Engineer: The target is nitrogen fixation protein NifU from Lactobacillales, with this sequence: MRSKRLEMLYKTLIKEHSNNPSNKKSLADATGEIELFNPSCGDLIVVQFKLDGDILTEVCFEGQGCAISMASASMMSELMQGKTLNEVNNLIETFYQLVQGNEDIDTESLKDAVYLEGVSKFPTRIRCATLSWHALEQGLEEYE

The starting minibinder is: NRRRRRRRRRYRRYLRRAIEVVESKFDELEEAMEELGLSEEEREESKEELFNIFYQIFNAAEDDAELLEAAAEEMIEAFEEFMRRFLRRYAQ

Predicted complex (target, then binder):
């Protein structure tokens, strides 16, 4: 269970991801690409991905934004590598429930992204946390 | 730089491990306090004591990957000592 007492530890990991994001790069020959902008915070994110059949073999991103949006993109990109599309959709739904404050979820499946749970107390931060996940979701929906 | 990225990934891995150790040990304490029927005040005092022990170990590691790796093991050892004192205090 995520404790308010341990928030300092969670913030340290979030800051680590924000300052040293995983998979922040461009993909050559990406299967798809989607750009989303959050006007509330000025976050801009471009998510690129590669599919091999129903396997999401690579997920990368570029962009600029607040610490939450950058950390969330880093965490999402680590999590989604090598996942099937069904697994990806389930993980996205689980993450949306987490940041909306639902406590009855499988937190172990989210790995580092579970530590963003605290954003549920701040509606504007929920938009920052979900931006990259929305981008991946929309990109996959547009790919056929 | 590939070497710098590898060092940051090592640091993140050890940071993740330290967090998991802390959470796991608080879960163990919660179970023990439930089994012993501690009051809310006693539970809060015990959790605060354990947190302060872990915080000192974590803070001493700063941003150093090697110290952070050692911190997880130090936290496990410190928890064992804490639990021996805790059980001596409440398990009678």
């Amino acid at each position: 269970m995520r404790s308010k007492r341990l928030e300092m530890l969670y913030k340290t990991l979030i800051k680590e991801h924000s300052n040293n994001p995983s998979n922040k790069k461009s993909l050559a020959d990406a299967t798809g690409e989607i750009e989303l902008f959050n006007p509330s915070c000025g976050d801009l994110i471009v998510v690129q991905f590669k599919l091999d059949g129903d396997i999401l073999t690579e997920v990368c991103f570029e962009g600029q934004g607040c610490a939450i949006s950058m950390a969330s993109a880093s965490m999402m990109s680590e999590l989604m590598q090598g996942k099937t599309l069904n697994e990806v959709n389930n993980l996205i739904e689980t993450f949306y429930q987490l940041v909306q404050g639902n406590e009855d979820i499988d937190t172990e499946s989210l790995k580092d992204a579970v530590y963003l749970e605290g954003v549920s107390k701040f509606p504007t931060r929920i938009r920052c946390a979900t931006l990259s996940w929305h981008a991946l979701e929309q990109g996959l929906e547009e790919y056929e | 730089n590939r070497r710098r990225r590898r060092r940051r990934r090592r640091y993140r891995r050890y940071l993740r491990r330290a967090i998991e150790v802390v959470e796991s040990k608080f879960d163990e304490l919660e179970e023990a306090m439930e089994e012993l029927g501690l009051s809310e005040e006693e539970r809060e005092e015990s959790k605060e004591e354990l947190f302060n022990i872990f915080y000192q170990i974590f803070n001493a590691a700063e941003d150093d990957a090697e110290l952070l790796e050692a911190a997880a093991e130090e936290m496990i050892e410190a928890f064992e000592e804490f639990m021996r004192r805790f059980l001596r205090r409440y398990a009678q």

Analyst: Every structure and outcome here is a computed prediction, and none is confirmed by experiment.

Engineer: The first variant swaps in K25L, K47A and L67E. Binder K47 sits near the target's like-charged R5, while K25 and L67 make no consistent contact. Should this count as a gain of binding?

Analyst: No, it is predicted to lose binding, so the starting design remains the current lead. A47 only grazes target R5, and the other two stay off the interface. Removing a repulsion ought to help, so the contacts don't explain the loss.

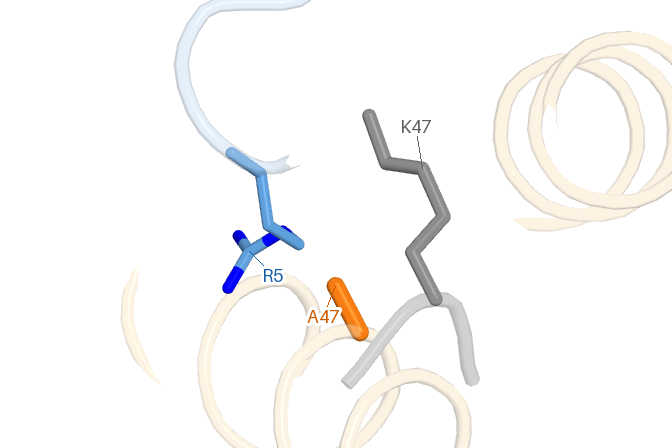
K47A is shown beside target R5, with the old side chain gray, the new one orange and target residues blue. These views use one predicted model apiece and draw its polar contacts as dashes; the text counts only contacts that most of the models share.

Engineer: Binder R12 lies against target E16 and H17, forms salt bridges with E16 and E78, and hydrogen-bonds to S22 and the N20 backbone. Binder F26 rests on target R5 and L6. What's the outcome of R12N with F26Y?

Analyst: A large predicted reduction, with no reliable placement of the binder. Asparagine is short and neutral, so it probably cannot replace those salt bridges, though F26Y may share the blame.

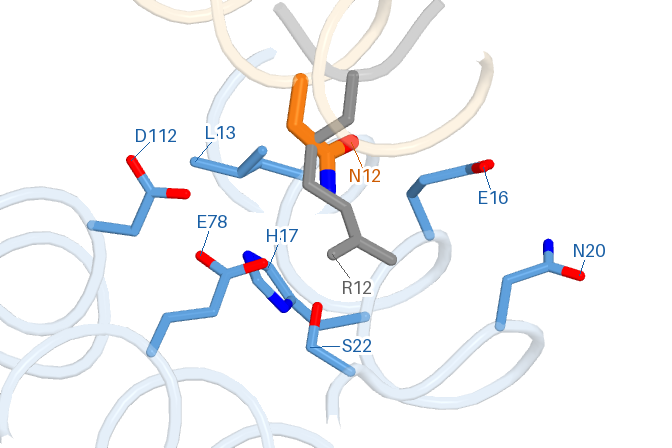
R12N is shown among target residues including E16, H17, N20, S22 and E78.

Engineer: R12K changes that same arginine, and E20H replaces a binder residue that brushes target Y115. Does the pair make the binder less sticky?

Analyst: No, it is predicted to be stickier, and this becomes the current lead. K12 keeps the arginine's contacts except the salt bridge to target E16, and H20 still only brushes Y115. Binder E23 gains a hydrogen bond and packing with target Y115, giving up its R2 salt bridge and Y10 packing. Lysine plausibly suits this acidic patch by keeping the charge, but neither swap can take sole credit.

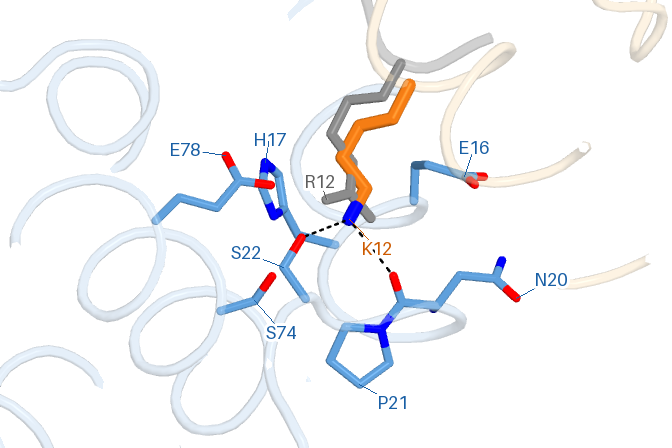
R12K is shown with target residues including E16, H17, N20, S22 and E78.

Engineer: Binder L15, on the first helix, nestles against target T12 and L13. Were the binder to carry L15I, how would it fare?

Analyst: Likely worse than the current lead. I15 touches target L13 and E16 but leaves T12, and binder K12 loses its salt bridge to target E78. Branching nearer the backbone may shift how the helix sits.

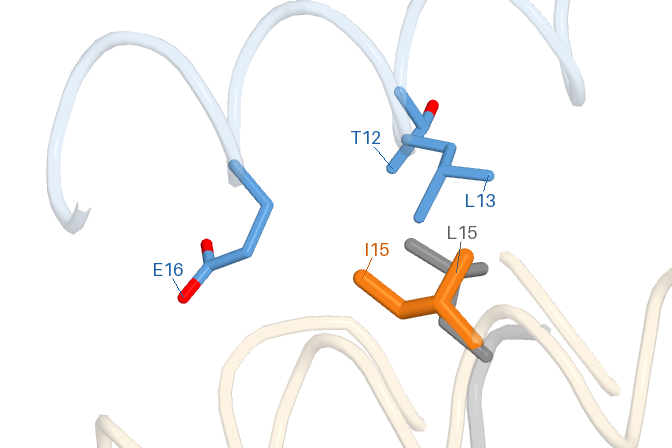
L15I is shown against target T12, L13 and E16.

Engineer: Binder R8 forms a salt bridge with target E16 and leans on N20. Is R8H a gain-of-binding variant?

Analyst: No, it loses predicted binding. H8 hydrogen-bonds to both target residues and still leans on N20, but a mostly neutral histidine seems a poor substitute for a charge pair.

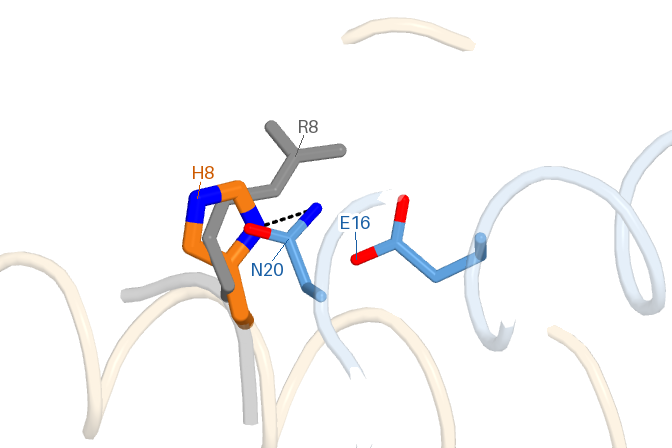
R8H is shown with target E16 and N20.

Engineer: What comes of R8Q with L15E, changing both that arginine and the leucine against target T12 and L13?

Analyst: A large drop in predicted binding, and no dependable bound arrangement. Glutamine removes the charge facing target E16, while glutamate puts an acid into a largely nonpolar contact. Either could be responsible.

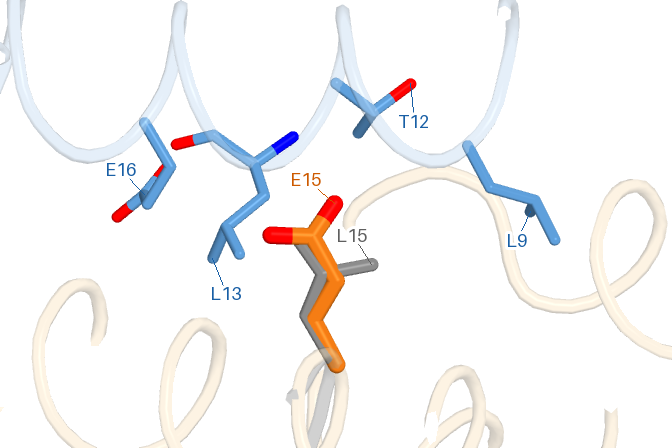
L15E is laid onto the earlier design's pose, beside target L9, T12, L13 and E16.

Engineer: On the binder's second helix, F58 covers target L9 and T12. Does F58H make it less sticky?

Analyst: Yes, far less sticky in the prediction. H58 keeps only target L9. Binder F51 loses target L6, binder E23 shifts its packing from target Y115 to Y10, and binder Y11 picks up target T12. The smaller, more polar ring probably covers this hydrophobic surface poorly.

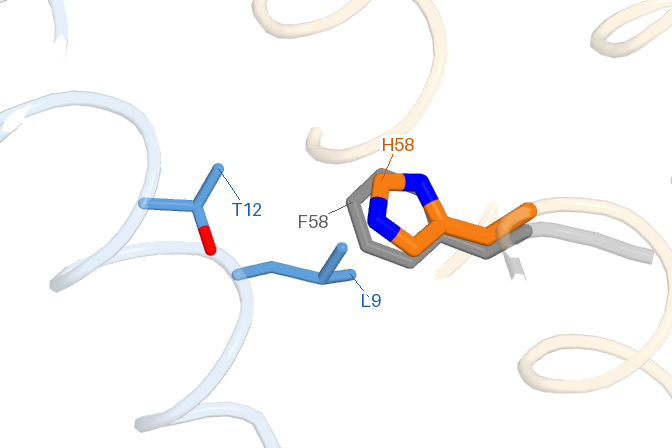
F58H is shown against target L9 and T12.

Engineer: Binder I19 sits among target L9, Y10, L13 and Y115, and binder Y55 lies on target M8. How would I19L with Y55K fare?

Analyst: Likely far worse than the current lead. L19 loses target L13, while K55 still reaches M8. The pocket may prefer isoleucine's shape, or methionine may prefer an aromatic neighbor to a charged one; this variant cannot separate the two.

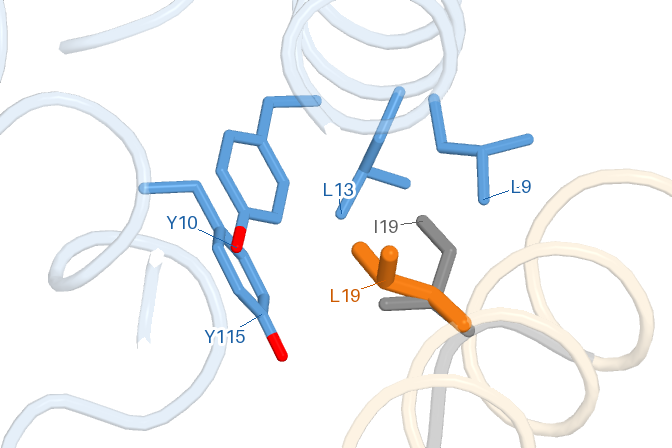
I19L is shown among target L9, Y10, L13 and Y115.

Engineer: Binder Y11 rests against target E16, and binder F58 against target L9 and T12. Should Y11N with F58H count as a gain?

Analyst: No, predicted binding falls sharply, and the binder's placement becomes uncertain. F58H is already very damaging alone, so the effect of losing the tyrosine ring is unclear.

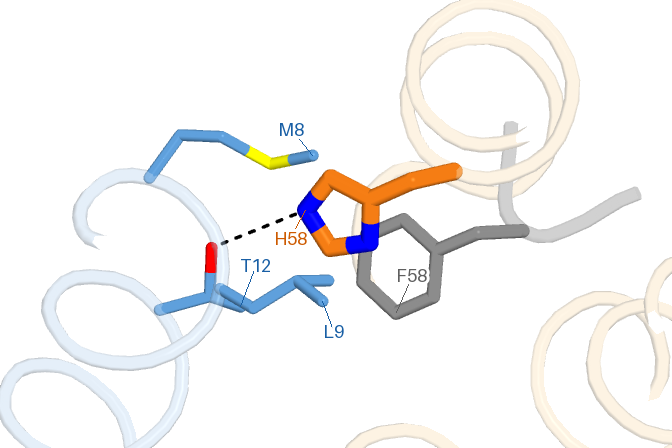
F58H is shown with target M8, L9 and T12.

Engineer: Binder K47 still holds its positive charge near target R5. What's the binding outcome of K47Q?

Analyst: No meaningful predicted shift, so the current lead stays. Q47 is neutral and hardly meets R5, which suggests the repulsion costs little.

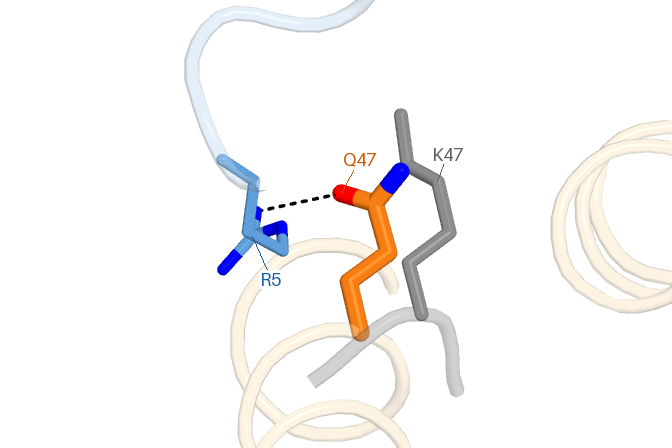
K47Q is shown beside target R5.

Engineer: Binder F51 lies across target R5 and L6. Is the binder less sticky with F51Q?

Analyst: No, it is predicted to be about equally sticky, and the swap isn't kept. Q51 leaves target L6 but stays against R5, hydrogen-bonding to its side chain and backbone. Binder K47 and Y55 also gain contacts with that arginine, and binder E23 trades packing on target Y115 for a salt bridge to R2. Polar contacts seem to offset the lost ring.

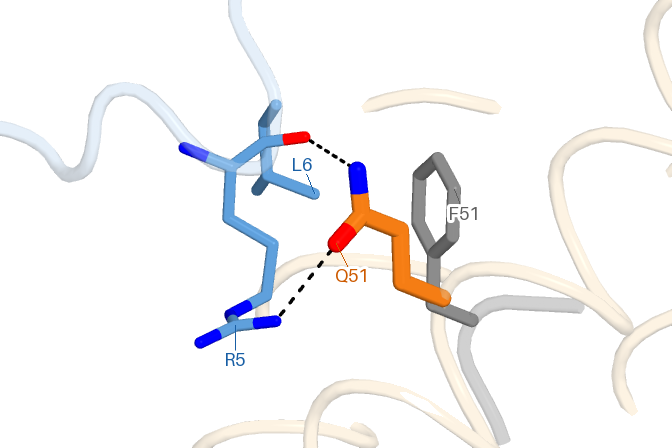
F51Q is shown with target R5 and L6.

Engineer: Binder R8 pairs with target E16, and binder I19 fills the pocket around target L9, Y10, L13 and Y115. Were it to carry R8K and I19L, how would it do?

Analyst: Likely far worse than the current lead, with no convincing docked position. Lysine keeps the charge but has less reach. Both variants containing I19L fare badly, which casts suspicion on that swap without isolating it.

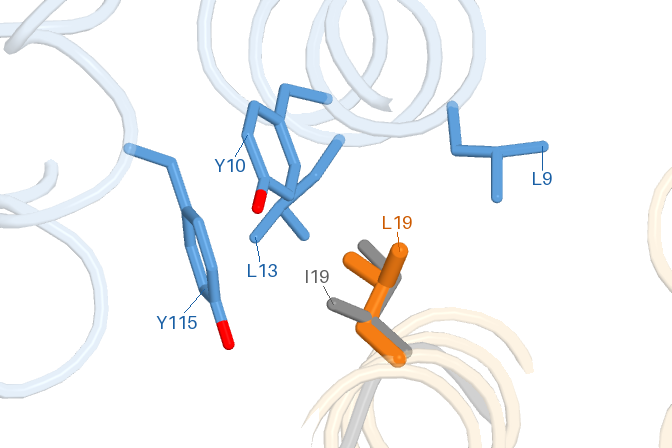
I19L is shown with target L9, Y10, L13 and Y115.

Engineer: Back at binder F51, over target R5 and L6, is F51Y a gain-of-binding variant?

Analyst: No, predicted binding is neutral, and the current lead stands. Y51 keeps both contacts, and binder E23 regains its salt bridge to target R2. There appears to be room for the hydroxyl, but little benefit.

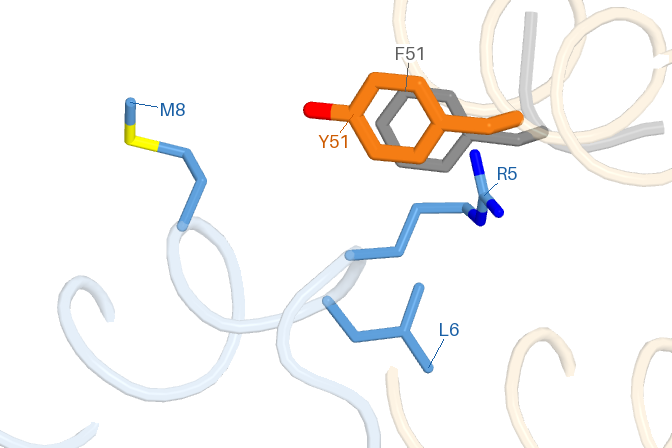
F51Y is shown beside target R5, L6 and M8.

Engineer: Binder A18, on the first helix, has no lasting contact with the target. What's the outcome of A18V?

Analyst: A predicted improvement, making this the current lead. V18 just reaches target L9, while binder E23 loses its contacts with target Y115. A little more nonpolar bulk may fill out the interface edge, though so light a contact hardly explains the gain.

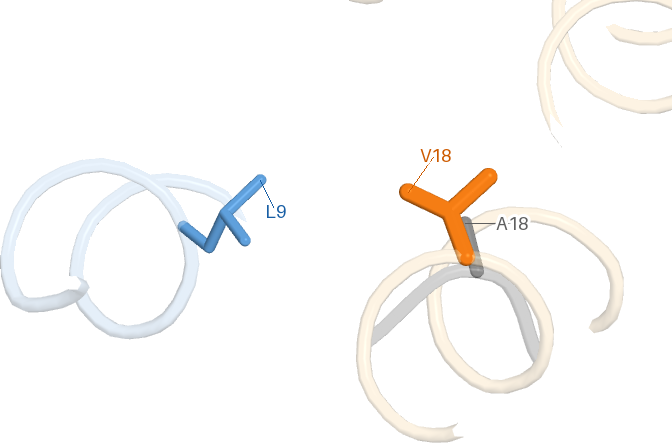
A18V is shown beside target L9.

Engineer: Binder R8 engages target E16 and N20, and binder Y55 touches target M8. Do R8Y and Y55M make the binder less sticky?

Analyst: Yes, it is expected to be much less sticky. Y8 stays against target N20 but loses the E16 salt bridge, and binder R4 loses its hydrogen bond to N20. M55 touches target M8 and L9. The missing charge is a plausible cause, as with R8H, but Y55M may contribute.

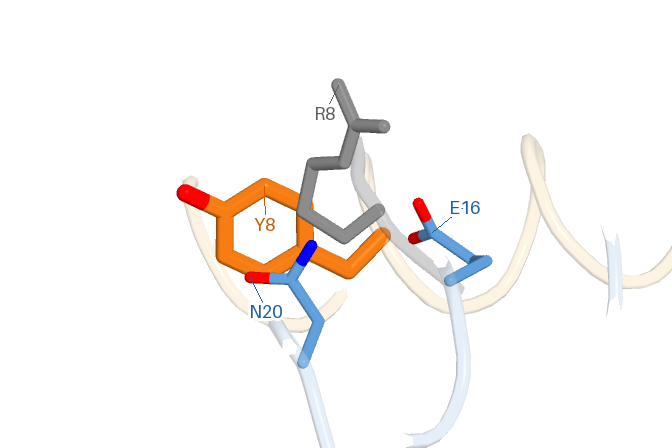
R8Y is shown with target E16 and N20.

Engineer: Binder R4 hydrogen-bonds to target N20, while binder K47 sits near target R5 and binder F51 rests on it. How would R4Y, K47A and F51Q fare together?

Analyst: Likely better, and the current lead now takes all three. Y4 keeps the bond to target N20. A47 and Q51 both fit against target R5, with Q51 hydrogen-bonding to its side chain and backbone. Binder Y55 also bonds to that backbone and reaches target L9, and binder E23 meets target L6. Binder K12 loses its bond to target N20, and binder E48 its salt bridge to target R5.

A closer fit around that arginine may be the reason. Yet F51Q alone is neutral on an earlier lead, and K47A also appears in a losing variant, so the credit belongs to the combination.

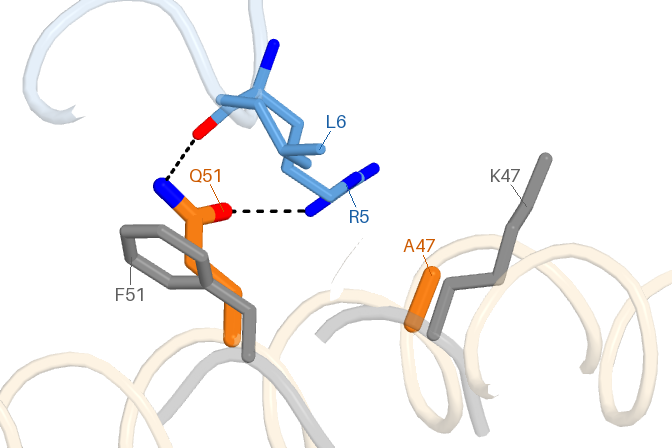
F51Q and K47A are shown with target R5 and L6.

Engineer: Binder R8 still pairs with target E16, and binder V18 skims target L9. Should R8Y with V18Y be considered a gain?

Analyst: No, it shows a large predicted loss. Y18 settles against target L9, and binder K12 and H20 gain hydrogen bonds to target N20 and Y115, respectively. However, Y8 lacks the salt bridge, and binder Y4 loses target N20. That again points toward position 8, although the bulk of Y18 could also hurt.

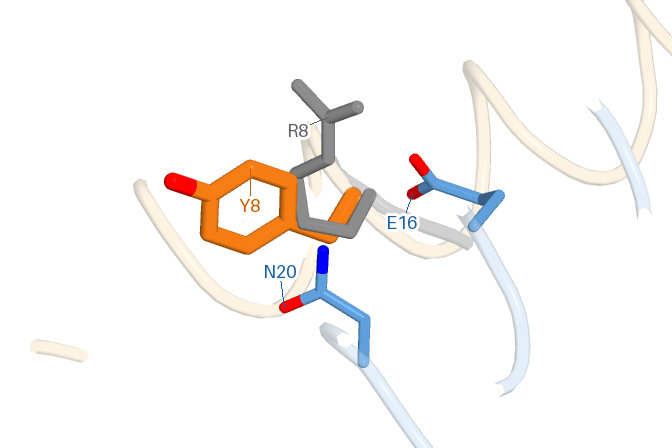
R8Y is shown beside target E16 and N20.

Engineer: Binder E48 now only grazes target R5, while binder F58 spans target M8, L9 and T12. What results from E48K with F58V?

Analyst: A large reduction in predicted binding. V58 scarcely reaches target M8 and L9, and K48 remains marginal. Among other shifts, binder E23 and F26 lose target L6 while binder F54 picks it up. Valine is probably too small to replace the ring, though a positive charge near target R5 may add to the cost.

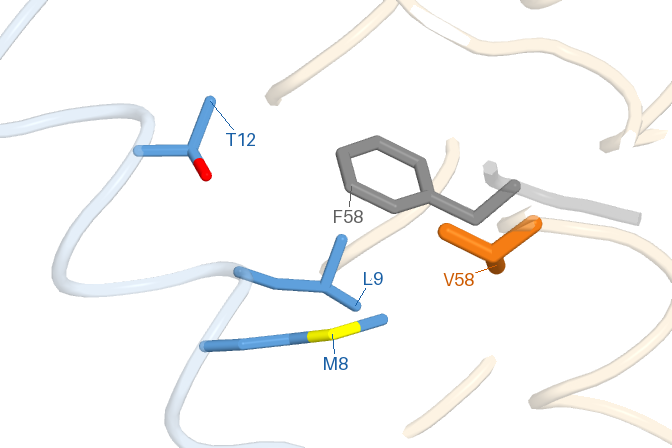
F58V is shown against target M8, L9 and T12.

Engineer: Binder R2 makes no regular contact, and binder N59 lightly touches target M8. Is the binder less sticky with R2A and N59E?

Analyst: No, about equally sticky by prediction, so neither swap is kept. A2 stays off the target, and E59 lies more fully against target M8, apparently adding little.

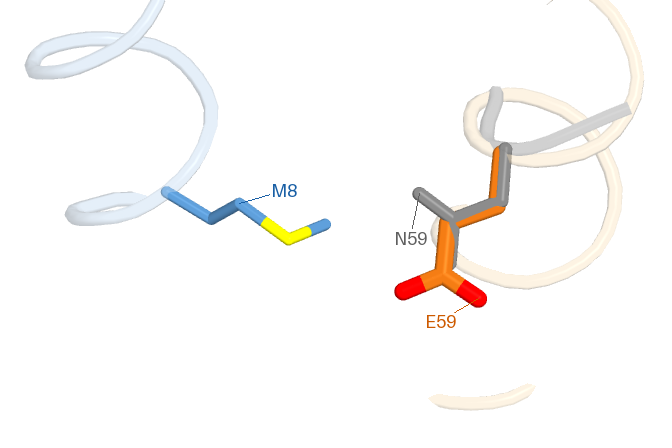
N59E is shown beside target M8.

Engineer: Which design is best overall?

Analyst: The one carrying R4Y, R12K, A18V, E20H, K47A and F51Q. It is predicted to bind far better than the start, with a confidently modelled interface. Its sequence is: NRRYRRRRRRYKRYLRRVIHVVESKFDELEEAMEELGLSEEEREESAEELQNIFYQIFNAAEDDAELLEAAAEEMIEAFEEFMRRFLRRYAQ

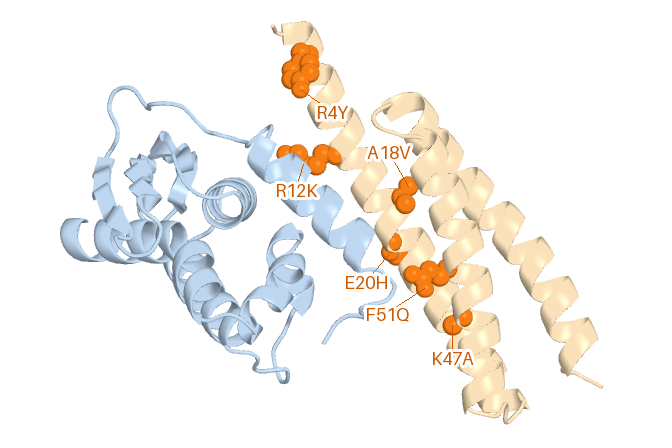
The whole final complex is shown with the target pale blue, the binder pale orange and side chains that differ from the start as orange spheres.

Engineer: What does this target want from a binder?

Analyst: The predictions favor a closely fitted hydrophobic center. That means leucine at binder position 15 against target T12 and L13, phenylalanine at 58 over target M8, L9 and T12, and probably isoleucine at 19 in the pocket beside target Y10 and Y115. Valine is preferred to alanine at binder position 18.

Next to that center, they favor positive side chains, with binder R8 facing target E16, binder K12 facing target E78, and the unvaried binder R16 bridging target E78 and D112. Around target R5 there is more freedom. Binder position 51 accepts phenylalanine, tyrosine or glutamine, and the best design combines a small A47 with hydrogen bonds from Q51 and Y55.

They disfavor removing the charge at binder position 8, changing the branching at 15, or making 58 smaller or more polar. A neutral residue at 12, an acid at 15, leucine at 19 and replacing Y55 also look risky, though that evidence comes only from combined swaps.